The target is an iron-containing redox enzyme family protein from Negativicutes.

Target sequence: MNCIWDIVLQAAQDNFESGKLFFKPAESFSPYYEQSFKSINQRRVDSADVEINPLARFAAIFEYLLHPDVMNLIFAEQRQFTAFYFDLITHILAEVDLCHGMTRREFYIRQIRRELLDGTFGDVAREGVNQLKRDKQIAVADELLRVMEIGSSVRAFCRVMKQIFPDCIIYQGREHPQRLYVYIGQRRDESSEKIWCMIRETFLAFDSDVRIFWEHHFGIIDLKETMHLNEIAIF

Starting minibinder: SDIEEVIELHIEFLEAIIEEIESIIEFVEILMNDDDDNEDSQKMLQDIKDKLERYIEILEELIEFFKSKL

Here is the predicted structure of the unmutated complex.
Amino acid sequence: MNCIWDIVLQAAQDNFESGKLFFKPAESFSPYYEQSFKSINQRRVDSADVEINPLARFAAIFEYLLHPDVMNLIFAEQRQFTAFYFDLITHILAEVDLCHGMTRREFYIRQIRRELLDGTFGDVAREGVNQLKRDKQIAVADELLRVMEIGSSVRAFCRVMKQIFPDCIIYQGREHPQRLYVYIGQRRDESSEKIWCMIRETFLAFDSDVRIFWEHHFGIIDLKETMHLNEIAIF
Amino acid sequence: SDIEEVIELHIEFLEAIIEEIESIIEFVEILMNDDDDNEDSQKMLQDIKDKLERYIEILEELIEFFKSKL
Repeated sequence: MNCIWDIVLQAAQDNFESGKLFFKPAESFSPYYEQSFKSINQRRVDSADVEINPLARFAAIFEYLLHPDVMNLIFAEQRQFTAFYFDLITHILAEVDLCHGMTRREFYIRQIRRELLDGTFGDVAREGVNQLKRDKQIAVADELLRVMEIGSSVRAFCRVMKQIFPDCIIYQGREHPQRLYVYIGQRRDESSEKIWCMIRETFLAFDSDVRIFWEHHFGIIDLKETMHLNEIAIF
Repeated sequence: SDIEEVIELHIEFLEAIIEEIESIIEFVEILMNDDDDNEDSQKMLQDIKDKLERYIEILEELIEFFKSKL
């Protein structure tokens, strides 16, 4: 974790609020890291005081502010002002970086949604996404962006399916661990079938072994193909 | 003088941060206008905009402070 933004994200994971963090110049640091040597190898934020390497990012601006002789010349209470100024600017810069990441993600989701609708991802994708309301189109685009960032997975498929078909149930049986069983939980119609074809083609490998059932729930209806409950894993 | 040059460097730095923030706000406003049916997105974008506008106010106060030392 080598930049201020990573520290803010880690503090949120460790139950510190970002506004409770206090950033201060490190006394001992590497010119290559924004964190001090004391902080570099920690996986958790366990102190409200976080040391920041003042020379990693802003050397030209802070070189004079942090120099005792310059501080005494410029400001009557230089030590308090320097601590306040460094902490404030570091917080603002961390929040600006976070806002950039959040607004950039919204832009990419919107671009992917446009590309789904105009056929850039193919006719199956276009026909399926056109069956969805805008909020569901955004959900598909959001998950597709996540797949582009970290790769495809069965879990990505399951997340999209549950957002589009809230009553769906997805199983993986122990006897056929590469086979997925998907219950949509609603009537098969032309619209829903186009949506399914889009999700399958977009989020699953071409050669994935998938068994789909529309309105009949697995294991409750007298179907010869149903699996025993103790032989399935639920996603 | 060397002191005045340092003060002017800080003012230029703060002004550059404000310009960056203003660019983000313009982008947020474009996003808000383009997708007005998504209430969760609109709330998130409005919260970002409000926070960024508050930061501009703080940075402008710092700039006035540094100018008062010239």

All structures and binding outcomes here were computed by prediction, and none was measured experimentally.

## Variant 1

H10->F/D35->L/F65->V left predicted affinity about where it started. In the binder's first helix, H10 had lain against the target's L65 and Y85, hydrogen-bonding to the latter. Phenylalanine gave up Y85 but reached the target's I61, Y64 and M71. In the binder's loop, L35 lost the salt bridge to target R134, while in the second helix V65 kept target F75 but fell short of F81. The added nonpolar contact may have offset these losses. The starting design remained the current lead.

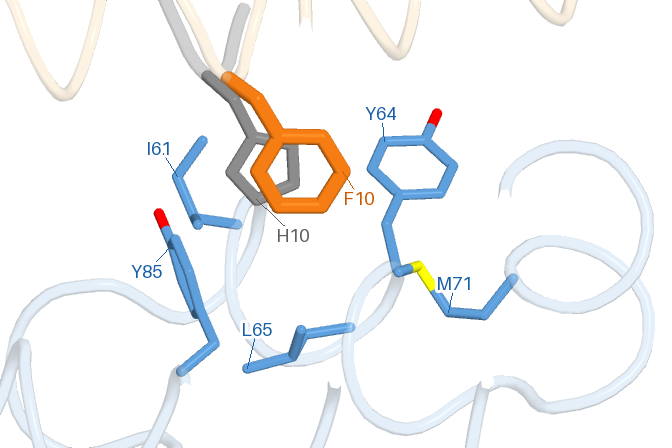
H10->F with target I61, Y64, L65, M71 and Y85, showing the old side chain in gray, the new one in orange and target residues in blue. In every panel, a dashed line is a polar contact in that particular model; only those that persist from model to model count as bonds in the text.

## Variant 2

I3->E/F13->Y/L14->K was predicted to destabilize the complex severely. In the first helix, I3 had touched the target's L73, F13 had nestled among its F58, I61 and I89, and L14 had grazed its Y85 and I89. The variant could not be placed reliably on the target, so its contacts were unknown. Bringing charges and a hydroxyl to a largely nonpolar surface probably carried a desolvation cost, though no single mutation could be blamed. All were discarded.

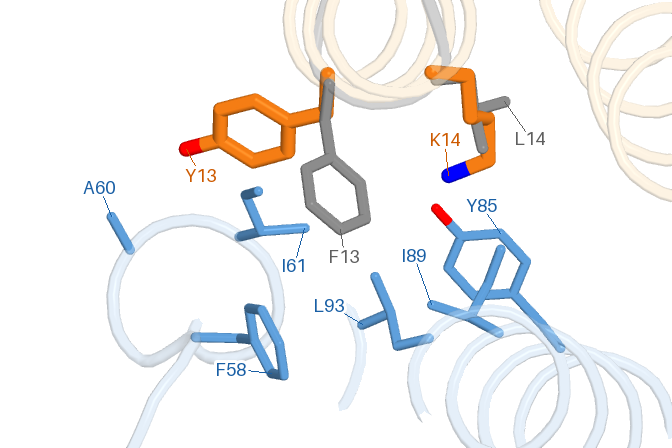
F13->Y and L14->K, laid onto the earlier design's pose, with target F58, I61, Y85, I89 and L93.

## Variant 3

With V28->Y, the modelled interface was no better or worse overall. This first-helix valine had only brushed the target's T103, whereas the longer tyrosine reached its C99. Meanwhile binder F27 lost target F107, and binder D34 lost its salt bridge to R110. The gain and losses may have cancelled, and valine stayed.

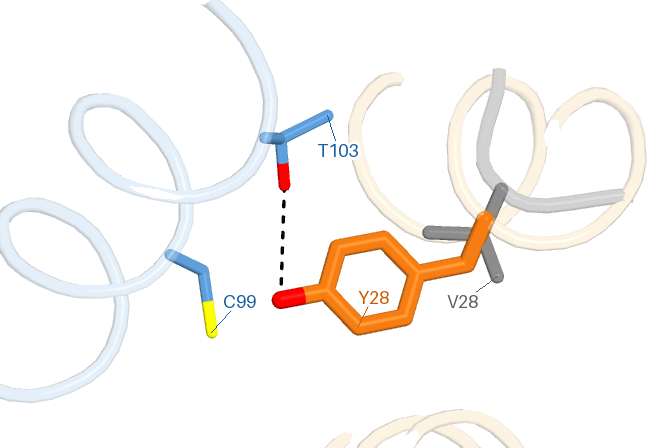
V28->Y with target C99 and T103.

## Variant 4

K51->P made little difference to predicted binding. The lysine, in the second helix, had rested against the target's E95 and formed a salt bridge with it; proline made no lasting contact. The ion pair apparently contributed little, as is common when water competes for the charges. Proline also tends to disrupt helices, so the tie was no recommendation for it, and it was not kept.

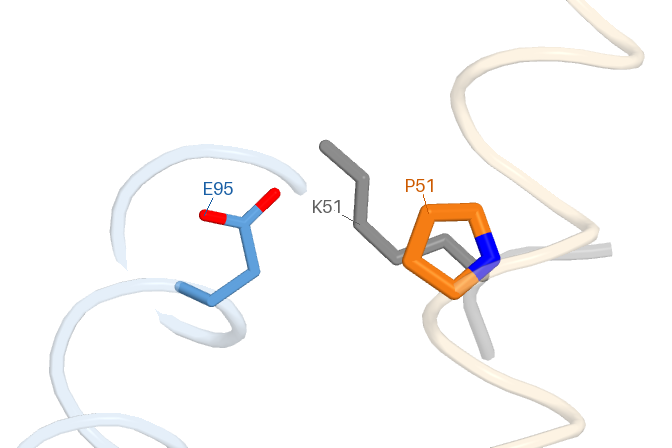
K51->P with target E95.

## Variant 5

Predicted affinity held steady with L14->F. The larger ring turned a glancing first-helix contact with the target's Y85 and I89 into a substantial one. Binder F66 also picked up target I74, while binder D34 lost its salt bridge to R110. The site had room for an aromatic residue, but filling it brought no net benefit, and the current lead kept leucine.

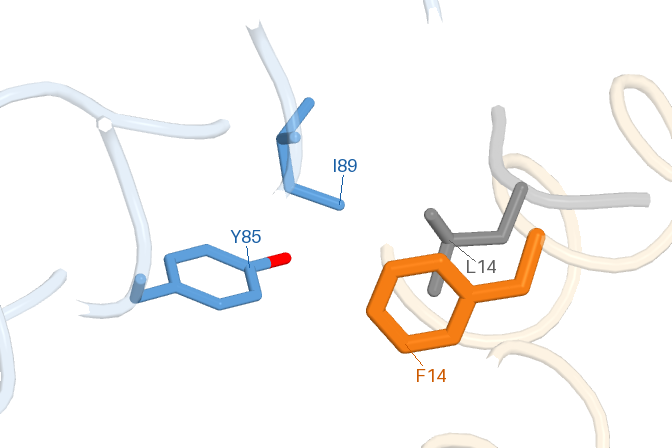
L14->F with target Y85 and I89.

## Variant 6

F27->M was predicted to strengthen binding. Late in the first helix, phenylalanine had leaned on the target's T103 and F107, and methionine retained only T103. The gains came near the other end of that helix: binder I7 met target I74, L9 met target L65, and H10 hydrogen-bonded to the backbone of that same leucine. A slimmer, more flexible side chain may have let the helix settle better, although the local contacts alone did not explain the result. This variant became the current lead.

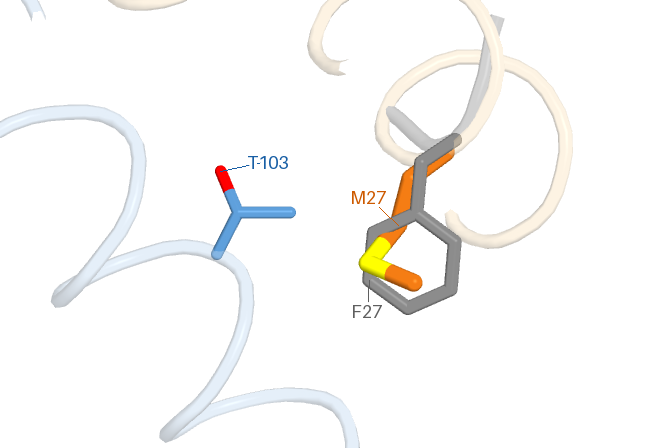
F27->M beside target T103, with the old binder laid onto the new pose.

## Variant 7

V6->M was expected to leave affinity essentially unchanged. Near the start of the first helix, valine had contacted the target's V70 and I74; methionine kept V70 and exchanged I74 for Y64 and L65. The binder shifted, and its L9, H10 and F13 each lost an interaction with target L65. The longer side chain seemed to redistribute contact without improving the fit, and it was not adopted.

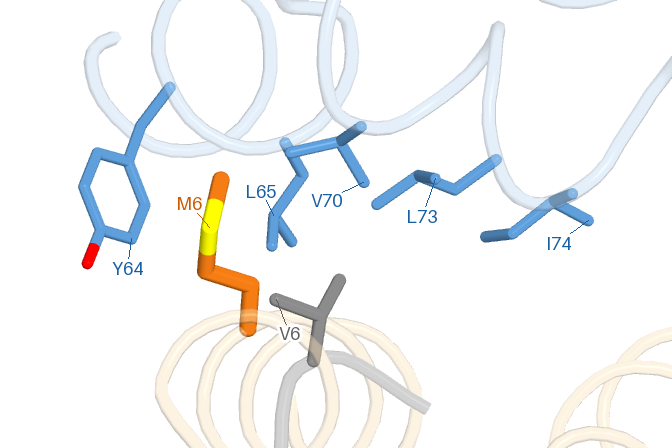
V6->M with target Y64, L65, V70, L73 and I74.

## Variant 8

The modelled interface deteriorated with L31->M/I48->V/L62->E. At the end of the first helix, L31 had sat among the target's T103, E106, F107 and R110. Methionine lost T103 and the backbone hydrogen bond to R110. In the second helix, shortening I48 gave up target M102 and most of the contact with C99, while E62 still lay against target Y85, now placing a charge where leucine had been.

Binder V6 and L9 also lost contacts, and new ones, including a hydrogen bond from binder E20 to target H100, did not compensate. Any of the mutations could have contributed, and none was retained.

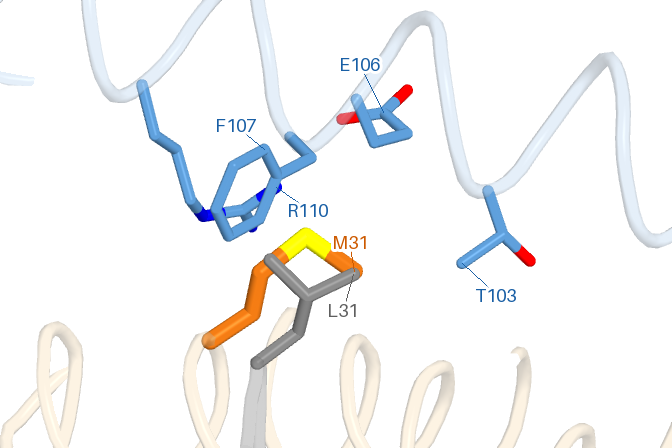
L31->M with target T103, E106, F107 and R110.

## Variant 9

H10->N had no appreciable effect on the predicted stability of the complex. Asparagine preserved the hydrogen bond to the target's Y85 and the contact with its L65, but lost the packing against Y85 and the bond to the L65 backbone. Binder D34 also lost its salt bridge to R114. A small amide could apparently stand in for the histidine ring, but the current lead stayed as it was.

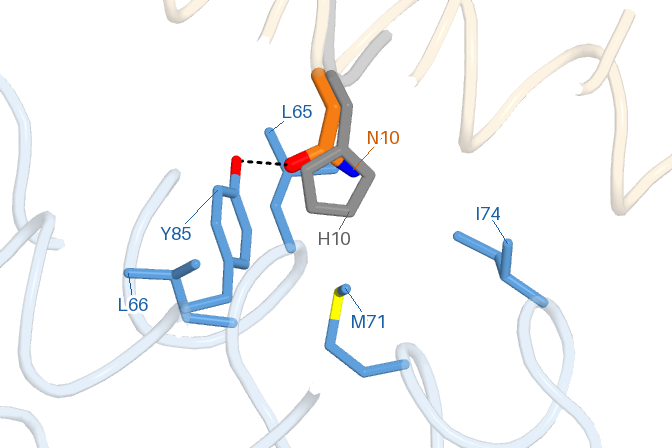
H10->N with target L65, L66, M71, I74 and Y85.

## Variant 10

Predicted affinity increased sharply with H10->N/E20->Y/D37->G. N10 again hydrogen-bonded to the target's Y85, this time lying against both it and L65. Midway along the first helix, E20 had only skirted the target's P54, R57 and F58. Tyrosine instead rested on target V96 and hydrogen-bonded to H100, a good match for a ring with a polar tip.

In the loop, D37 had hardly engaged target R134, but glycine bonded to it through the backbone, and binder N38 gained a hydrogen bond to target D135. Glycine's conformational freedom may have allowed this arrangement. Since H10->N alone had been neutral, the gain probably involved Y20, G37 or both. All three mutations were carried into the new current lead.

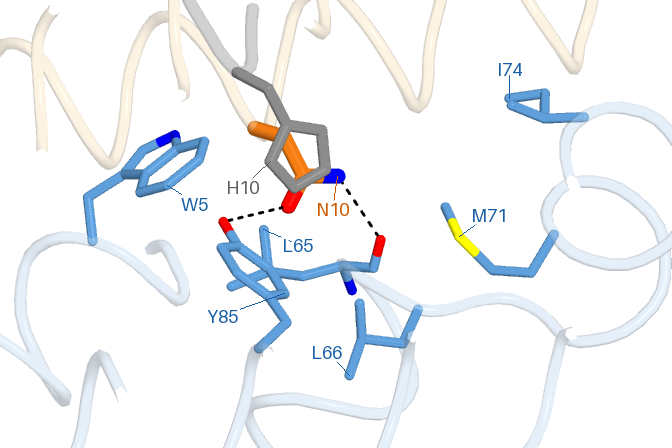
H10->N with target W5, L65, L66, M71, I74 and Y85.

## Variant 11

G37->D/S41->A/R54->Y was expected to reduce affinity greatly. Restoring aspartate in the loop removed the backbone bond to the target's R134. At the start of the second helix, S41 had hydrogen-bonded to target E106 and R110, whereas alanine, lacking the hydroxyl, only grazed E106. Binder position 54 made no persistent contact with either side chain.

The binder's D36 also lost its salt bridge to R114, and its N38 lost the bond to D135. Disruption of this polar network was the likeliest cause, though the individual effects could not be separated. The variant was set aside.

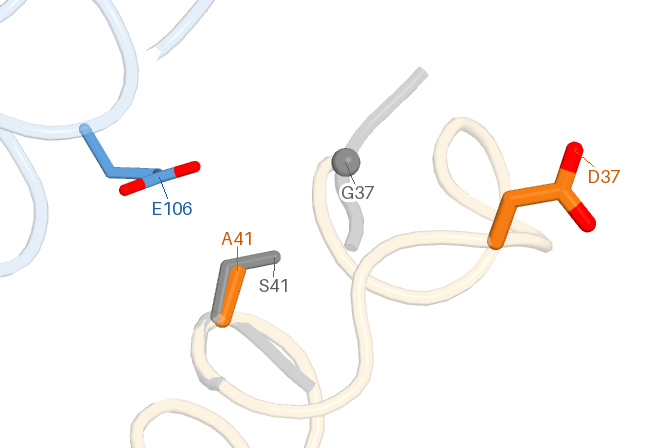
G37->D and S41->A with target E106, the old binder laid onto the new pose.

## Variant 12

F65->Y neither strengthened nor weakened predicted binding noticeably. Near the end of the second helix, phenylalanine had touched the target's F75 and F81, and tyrosine kept only F81. Binder D34 lost its salt bridge to R114 as well. Together with the earlier valine, this suggested that the position did not need both aromatic partners. Phenylalanine was retained.

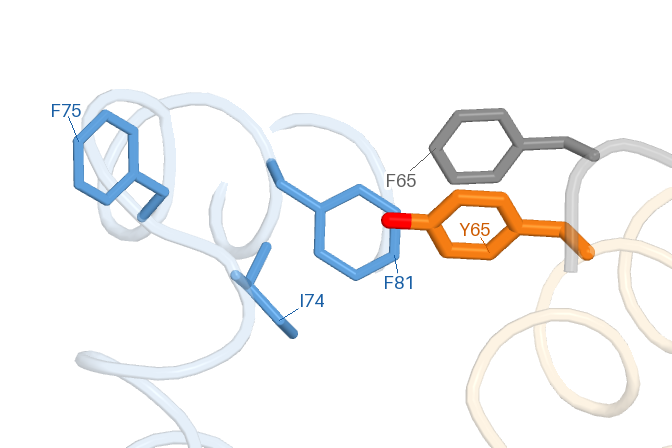
F65->Y with target I74, F75 and F81.

## Variant 13

L31->N was predicted to weaken binding. Asparagine kept the backbone hydrogen bond to the target's R110 and added a bond to the backbone of its T103, but lost leucine's packing against E106, F107 and R110. New contacts from binder L9 and M27 did not make up for it. Leucine probably suited the aromatic ring and the aliphatic stems of those charged residues better than an amide did. The earlier methionine had kept that packing, but its accompanying mutations obscured the comparison. L31 stayed.

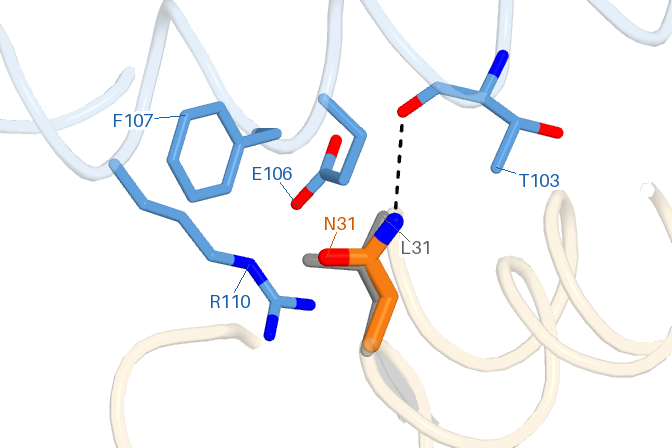
L31->N with target T103, E106, F107 and R110.

## Variant 14

The modelled interface came out about even with K51->Y. The salt bridge to the target's E95 disappeared, and tyrosine found no steady partner. Elsewhere, binder Y20 gained a hydrogen bond to target D97, while F13 lost target F62 and D34 lost R114. As with proline, the salt bridge appeared dispensable, but removing it offered no advantage, so lysine remained.

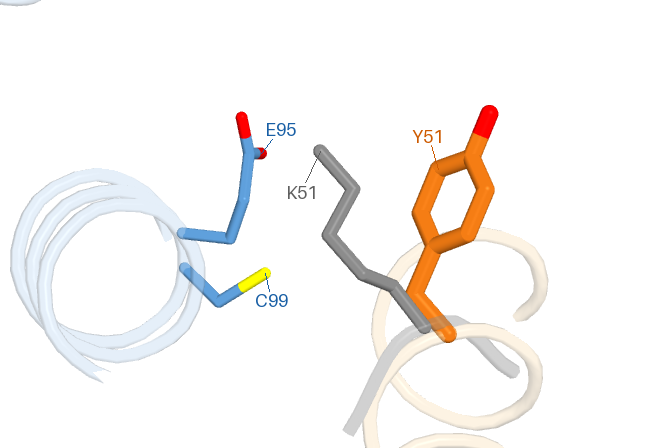
K51->Y with target E95 and C99.

## Variant 15

With L9->T/I24->M/G37->N, predicted affinity decreased steeply. In the first helix, T9 lost leucine's marginal contact with the target's L65, while M24 extended isoleucine's contact with target H100 to V96 and C99. In the loop, N37 hydrogen-bonded to target R110 in place of glycine's backbone bond to R134, and binder N38 again lost D135.

Both variants that replaced G37 had thus lost the same loop bonds and fared much worse. That pointed to a role for glycine, although each carried other mutations. The current lead was unchanged.

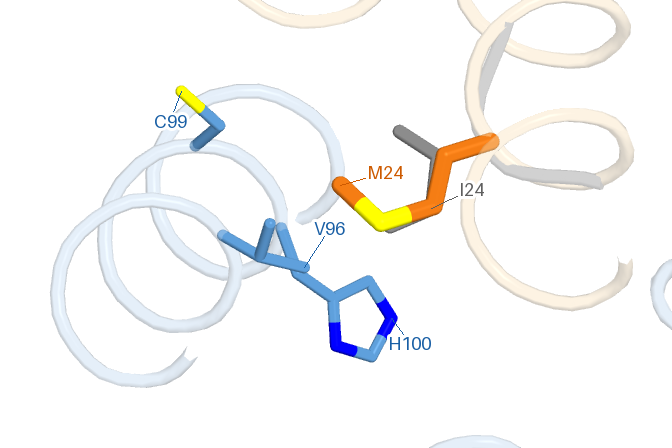
I24->M with target V96, C99 and H100, the old binder laid onto the new pose.

## Variant 16

F13->W left the predicted strength of binding much the same. Phenylalanine had sat against the target's F62, L65 and I89; tryptophan kept the latter two and traded F62 for F58 and I61. This hydrophobic patch seemed broad enough for either ring, and the mutation was not taken forward.

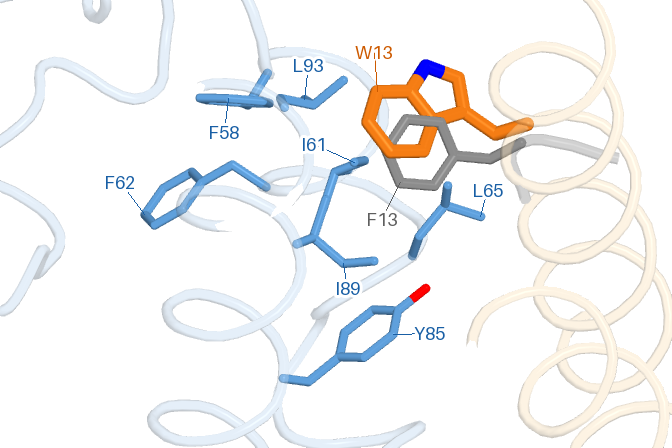
F13->W with target F58, I61, F62, L65, Y85, I89 and L93.

## What the target wants

The best design was variant 10, carrying H10->N/E20->Y/F27->M/D37->G. It had a confidently modelled interface and was predicted to bind far more strongly than the starting design.

Final minibinder: SDIEEVIELNIEFLEAIIEYIESIIEMVEILMNDDDGNEDSQKMLQDIKDKLERYIEILEELIEFFKSKL

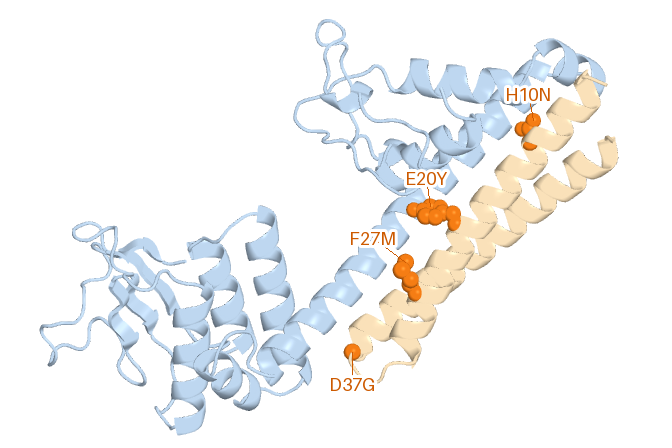
The final complex, with the target in pale blue, the binder in pale orange and side chains that differ from the start as orange spheres.

The predictions favored a mostly nonpolar face along both helices. In the first, binder I3 and V6 met target L73 and V70, F13 covered F62, L65 and I89, and I17, I21 and I24 followed L93, V96 and H100. In the second, binder M44, I48, L52 and Y55 lined the target from I92 to E106, while F65 and F66 met its F75, F81 and Y85. Methionine was preferred to phenylalanine at binder position 27, and leucine to asparagine at 31. Y20, with its ring on target V96 and its hydrogen bond to H100, was part of the largest gain.

Around the loop, the predictions favored polar complementarity: binder D34, D35 and D36 facing the target's R113, R114 and R134, glycine at 37, N38 bonding to target D135, and S41 to its E106 and R110. Binder positions 10, 51 and 65 were tolerant, and extra bulk at 6, 13, 14 or 28 brought no predicted gain. The changes to avoid, judged largely from combined mutations, were adding charge to the nonpolar face, trimming the packing at 31 and 48, and disturbing the hydrogen bonds around G37 and S41.